# Fitting a nanobody to a helical face of RutC

This site on aminoacrylate peracid reductase RutC poses a mixed chemical problem: small apolar side chains sit among long charged ones of both signs. A binder has to cover the former while leaving the latter either solvated or paired. All the structures and binding effects described here are computed, with none measured.

Target sequence: MAREIIRVEPLSTYLDNWKAPTSAVTRHGDTVYVSGFPPFDPATGEVIDAPIERQTELVLEQMKLCLETAGSSLAHVLKCNVYCTSVEKFAAVNAVYKRYFPVDPPARIFVNVPAWPGHFDIEIDCVAAVK

Starting nanobody: QWQLVESGGGLVQAGGSLRLSCTASGFTSPIIVMGWYRQTAGNEREWVAFIFDSGTKLYADSVKGRFTISRDNAKNTVYLQMNSLKPEDTAVYYCAAEVYDEDSLYGALDEYWGQGTPVTVSS

Backbone model:
């Protein structure tokens, strides 16, 4: 069974512009893998300068778009990996996160990382099942 | 004992405005976010707008541009200004607060609810 590469606009174009060696989404059989993305401003495509709550909202909206493009949904997410620059932001991240996963949330880990280039604080990736 | 006290609901014609308020008192742990959910008959509660202790505001897509959330820190009160109301906005509106669980290693939040204030938008 061949691995599928799924482009998700505008995120795939943003990755191309960055020359990132990363696909937005891959799918193999009934399993979908969604990349982590910086919190891109949907109007400009630049990394947003905003508080952690808005950054979290954007990365989760990007995940939602990717899942839906790949024949999945937030309800079919199996695992999320959350990467954030500070454990002190964890409560604010959780408050936003539970708006997207209000019932039967997926398996999860929260990992503290020192930084990324570009002065943002969070990325979230996931593994999901196709509907 | 904690309280979330809501006011400002009522009946309004389409295109009109209402302002809801919610005052929080008696919480022993930090309130991370306050805001509003709404519930229509036969449906689950859906979030509407939240304001975080940082001052960040989030809105559901269905209300962006029409609703504005704000906070008076001195009164520990959150307001929801609802403009350009539509019949689809008819619901019971619940104040909600999410409060940090100080015993949690993983940033857990406890969720607290007001009694609800009905809003009816006539066509």
């Amino acid at each position: 069974m061949a691995r599928e590469i799924i482009r998700v606009e505008p995120l795939s174009t943003y990755l191309d512009n960055w020359k990132a060696p990363t696909s937005a989404v891959t799918r193999h059989g009934d399993t979908v893998y969604v990349s982590g993305f910086p919190p891109f401003d949907p109007a400009t495509g630049e990394v947003i300068d905003a508080p952690i709550e808005r950054q979290t909202e954007l990365v989760l909206e990007q995940m939602k778009l990717c899942l839906e493009t790949a024949g999945s949904s937030l309800a079919h997410v199996l695992k999320c990996n959350v990467y954030c620059t500070s454990v002190e932001k964890f409560a604010a991240v959780n408050a936003v996160y539970k708006r997207y996963f209000p019932v039967d949330p997926p398996a999860r880990i929260f990992v503290n990382v020192p930084a990324w280039p570009g002065h943002f604080d969070i990325e979230i990736d996931c593994v999901a099942a196709v509907k | 004992q904690w309280q979330l006290v809501e006011s400002g609901g009522g009946l309004v014609q389409a295109g009109g405005s209402l302002r809801l308020s919610c005052t929080a008192s008696g919480f022993t742990s930090p309130i991370i976010v306050m805001g509003w959910y709404r519930q229509t008959a036969g449906n689950e509660r859906e979030w509407v707008a939240f304001i975080f202790d940082s001052g960040t505001k989030l809105y559901a897509d269905s209300v962006k541009g029409r609703f504005t959330i704000s906070r008076d820190n001195a009164k520990n009160t959150v307001y929801l200004q609802m403009n350009s109301l539509k019949p689809e906005d008819t619901a019971v509106y619940y104040c909600a607060a999410e409060v940090y669980d100080e015993d949690s290693l993983y940033g857990a939040l406890d969720e607290y609810w007001g009694q609800g204030t009905p809003v009816t938008v006539s066509s």

Numbering is sequential along each chain, with no antibody scheme. At the start, CDR2 lies against target E53, E57, A95, V96 and R99, while CDR3 follows the helix from F90 to R99.

## G to S at position 107, L to D at position 109

This CDR3 candidate is predicted to bind far worse than the start. Binder G107 has a backbone hydrogen bond to target N94, and binder L109 rests on target A95. The candidate cannot be placed reliably, but putting a carboxylate against a methyl group is a plausible cost.

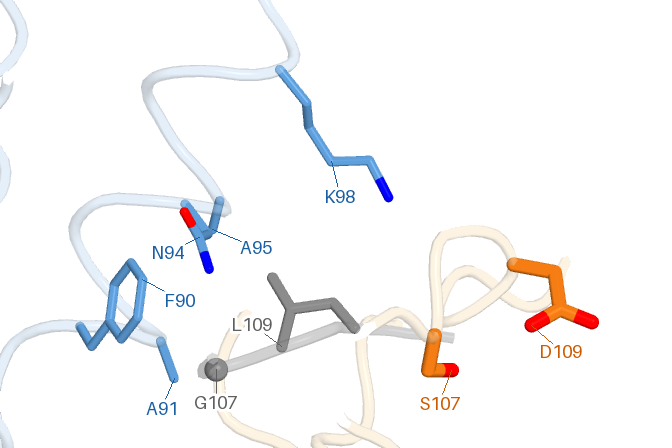
G to S at 107 and L to D at 109, overlaid on the earlier pose near target N94 and A95, with old side chains gray, new ones orange and target residues blue. In every panel, a dashed line is a polar contact in that particular model; a bond that most other predictions lack is treated as absent in the text.

## F to Y at position 52, D to E at position 53

Predicted affinity rises with these CDR2 edits, making this the running best. Binder Y52 keeps the ring's contacts with target E53, A95 and V96, and adds hydrogen bonds to target R99 and the A95 backbone. The binder's acid at 53, previously close to target E53, now has no lasting contact. Added bonding, relieved repulsion or both could be responsible.

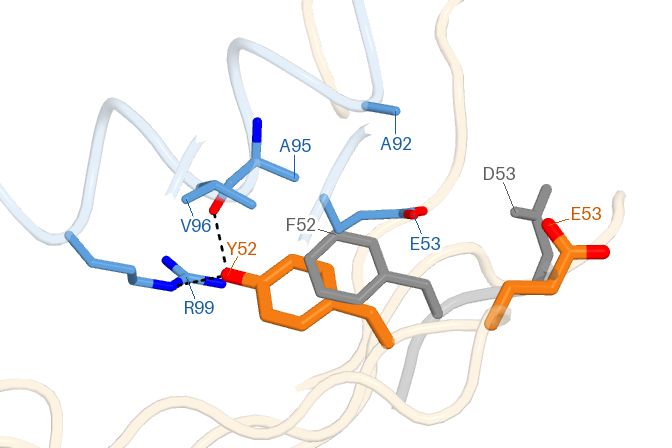
F to Y at 52 and D to E at 53, with target E53, A95 and R99.

## Y to M at position 52, Y to W at position 106

The pair is predicted to bind worse and is dropped. Binder M52 reaches the same apolar patch but lacks the tyrosine's hydrogen bonds, and framework Y37 loses its bond to target R99. Binder W106 retains the backbone bond to target N94, so the visible losses center on target A95 and R99.

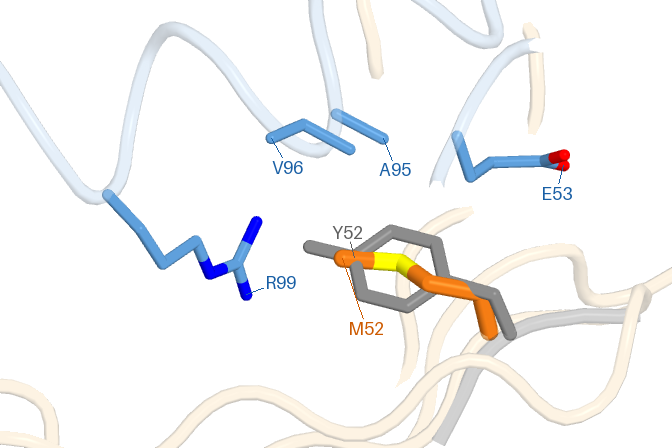
Y to M at 52, with target E53, A95, V96 and R99.

## E to D at position 98, Y to W at position 106

With these CDR3 edits, predicted affinity falls. Binder D98 still forms salt bridges with target K98 and R99, but the shorter chain no longer lies against K98, and binder Y52 loses its bond to R99. Reach may matter, though W106, with its backbone bond intact, could also contribute.

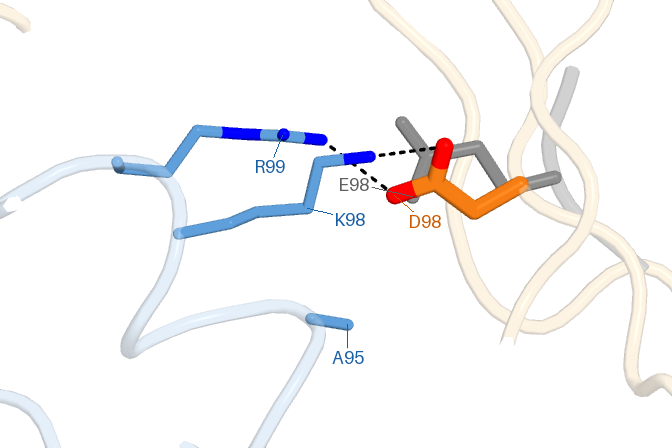
E to D at 98, with target A95, K98 and R99.

## I to V at position 32, V to A at position 33

Trimming these CDR1 residues is predicted to be advantageous, and both edits carry forward. Binder I32 grazes target A91, whereas V32 also brushes A92 and A95. Binder A33 gives up faint contacts with target A95 and R99, and binder Y52 loses its bond to R99. These contacts do not readily explain the gain.

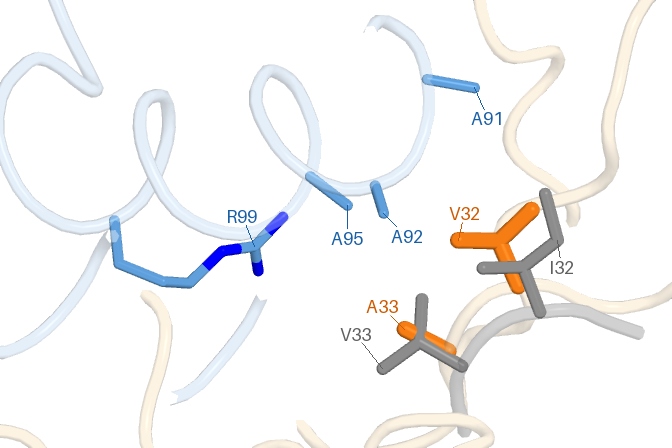
I to V at 32 and V to A at 33, with target A91, A92, A95 and R99.

## G to K at position 107, L to Y at position 109

Predicted affinity falls sharply from the running best. Binder Y109 lies against target N94 and A95, and binder Y52 regains its bond to target R99, but binder positions 106 and 107 both lose their backbone bonds to N94. Glycine permits turns that other residues resist, so replacing it, or adding bulk nearby, may distort the loop.

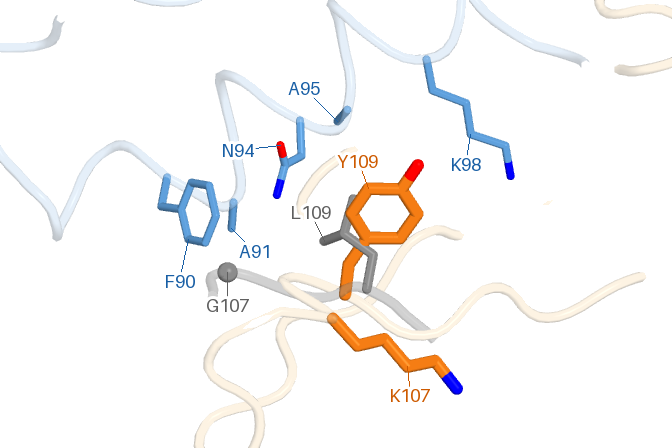
G to K at 107 and L to Y at 109, with target A91, N94 and A95.

## K to N at position 57, L to Y at position 58, E to I at position 98

Together these edits are predicted to be severely damaging. In the running best, binder K57 skims target E57, binder L58 leans on target E57 and R99, and binder E98 pairs with target K98 and R99. No dependable pose emerges. Isoleucine cannot supply those salt bridges, but the CDR2 edits may share the blame.

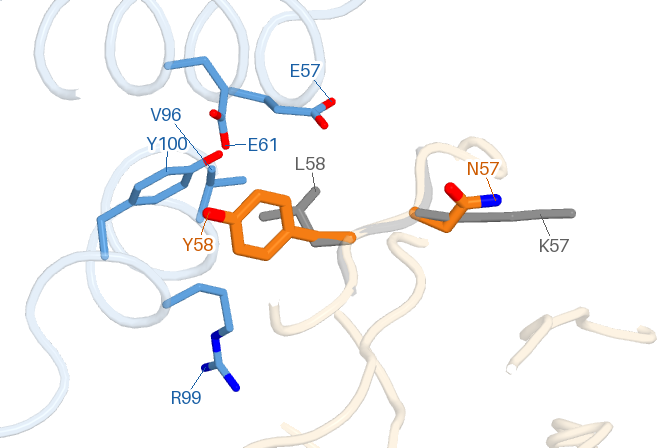
K to N at 57 and L to Y at 58, overlaid on the earlier pose near target E57, V96 and R99.

## Y to W at position 52, A to S at position 108

This candidate is predicted to bind much worse. Binder Y52 covers target E53, A95 and V96, while binder A108 only just reaches target N94. The indole may be too large for the tyrosine's place, although the new pose is too uncertain to tell.

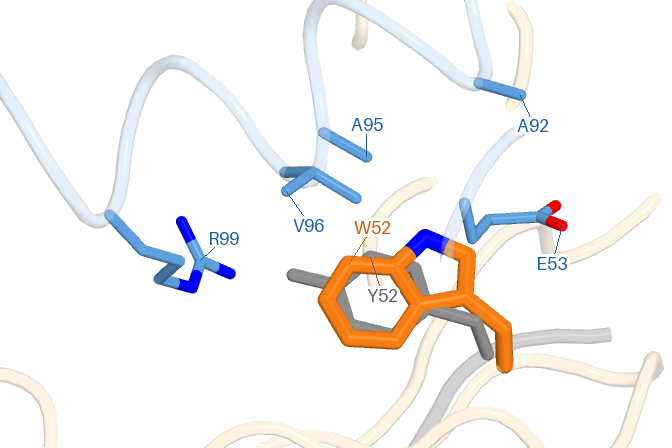
Y to W at 52, with target E53, A95, V96 and R99.

## Y to F at position 52, T to V at position 56, D to G at position 103

The combination is predicted to bind better and becomes the running best. Binder F52 keeps the ring's packing without the bond to the target A95 backbone, so the hydroxyl appears dispensable. Binder V56, like threonine, sits against target E53 and R54, and CDR3 position 103 has no persistent contact before or after. A lower cost of shedding water could help, but no single edit can be credited.

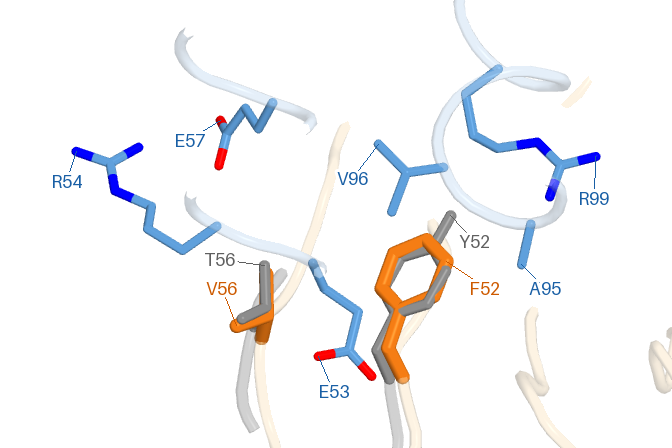
Y to F at 52 and T to V at 56, with target E53, R54, A95 and V96.

## V to T at position 56, Y to L at position 100, Y to W at position 106

These edits are predicted to be tolerated, with no clear gain, so the running best stands. Binder T56 has valine's contacts, and W106 keeps the backbone bond to target N94. Binder L100 makes less contact with target A91 than tyrosine does, while binder E98 gains packing against target K98. Small effects may cancel.

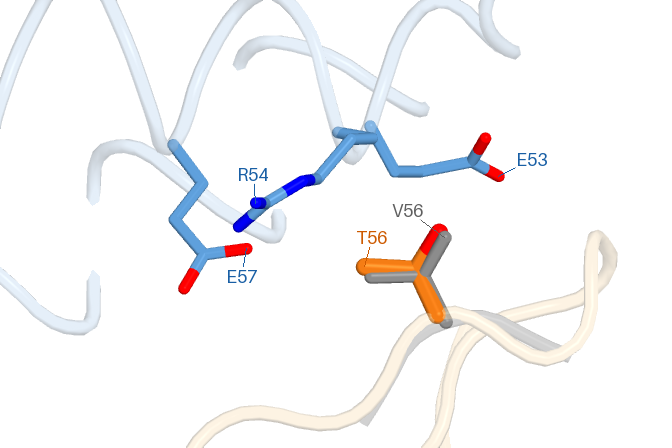
V to T at 56, with target E53, R54 and E57.

## A to L at position 108, L to M at position 109

Predicted affinity falls for this CDR3 pair. Binder position 108 still grazes target N94, position 109 still covers target A91, N94 and A95, and binder V56 even gains contact with target P51. The contacts leave the loss unexplained.

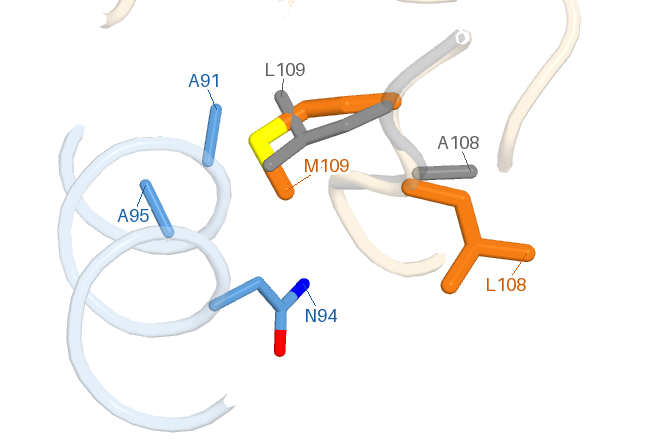
A to L at 108 and L to M at 109, with target A91, N94 and A95.

## S to D at position 54, E to D at position 98, Y to L at position 100

This set is predicted to be damaging. Binder S54 hydrogen-bonds to target E53, whereas D54 puts a negative charge beside that carboxylate. Binder D98 keeps both salt bridges, and L100 loosens the contact with target A91. Repulsion at 54 is a likely contributor, though it is not isolated.

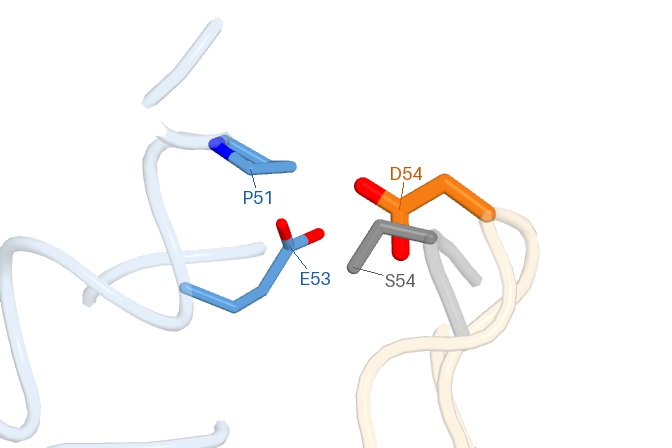
S to D at 54, with target P51 and E53.

## S to D at position 54, E to D at position 98, Y to W at position 106

Here predicted affinity falls far below the running best. Binder D54 again trades a hydrogen bond for like-charge proximity to target E53, while binder D98 and W106 keep their predecessors' polar contacts. Nothing in these contacts explains why the loss exceeds the previous candidate's, especially as W106 also appears in a tolerated combination.

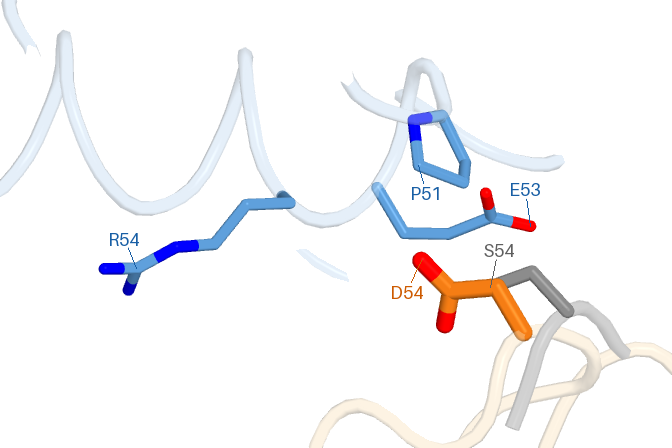
S to D at 54, with target P51, E53 and R54.

## F to D at position 50, V to Y at position 56

This CDR2 candidate is predicted to bind worse. Binder D50 replaces ring packing on target R99 with a salt bridge, and binder Y56 adds hydrogen bonds to target R54 and E57. However, framework W47 loses its contacts with target P102 and the R99 backbone, and framework D61 loses its salt bridge to target K64. New polar bonds must compete with water and apparently do not repay these losses.

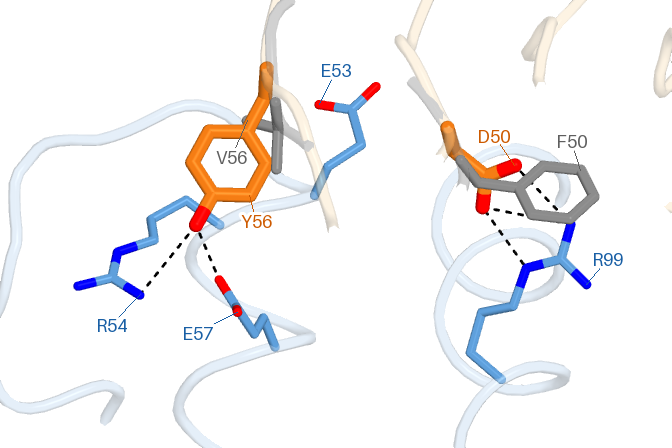
F to D at 50 and V to Y at 56, with target E53, R54, E57 and R99.

## F to L at position 52, L to W at position 58

A large fall in predicted affinity follows, leaving the running best unchanged. Binder F52 covers target E53, A95 and V96, and binder L58 meets target E57 and R99. Losing one ring and crowding in another may spoil that fit, but there is no trustworthy pose to confirm it.

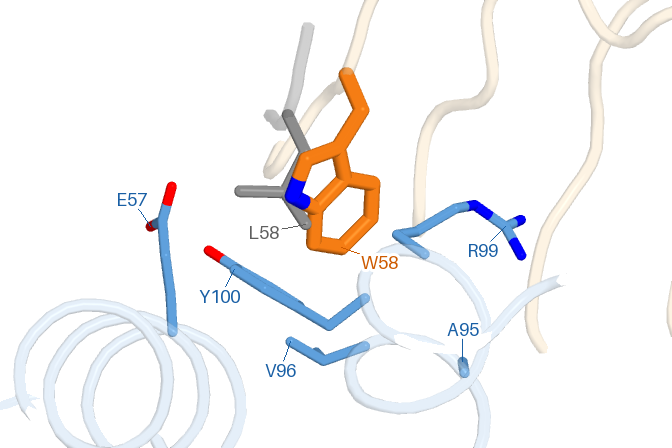
L to W at 58, with target E57, V96 and R99.

## The overall best design

The best design is the candidate that introduces F52, V56 and G103, and it is predicted to bind far better than the start, with a confidently modelled interface. Its net edits are I to V at position 32, V to A at 33, D to E at 53, T to V at 56 and D to G at 103.

Final sequence: QWQLVESGGGLVQAGGSLRLSCTASGFTSPIVAMGWYRQTAGNEREWVAFIFESGVKLYADSVKGRFTISRDNAKNTVYLQMNSLKPEDTAVYYCAAEVYDEGSLYGALDEYWGQGTPVTVSS

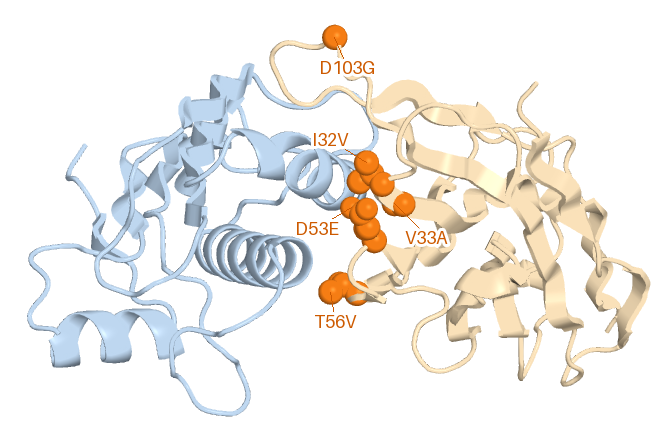
The final complex, with the target pale blue, the binder pale orange and side chains that differ from the start as orange spheres.

## What this target wants from a binder

The predictions favor a six-membered ring, F or Y, at binder position 52 over target A95 and V96, with leucines at binder 58 and 109. Around target R99 they favor keeping binder Y37, W47 and F50, plus E98, which pairs with both target K98 and R99. Binder D61 and E111 add salt bridges to target K64 and K98, respectively.

Near target E53, the preferred binder residues are a hydrogen-bonding serine at 54 and a compact V or T at 56. Target N94 is held by backbone bonds from binder 106 and 107, with glycine favored at 107. Binder V32 and Y100 cover target A91, and small residues suit binder 32 and 33.

The predictions disfavor candidates with aspartate at binder 50, 54, 98 or 109, tryptophan or a non-aromatic chain at 52, aromatic bulk at 58, or larger residues at 107 and 108. Because every candidate combines edits, these preferences at single positions remain inferences.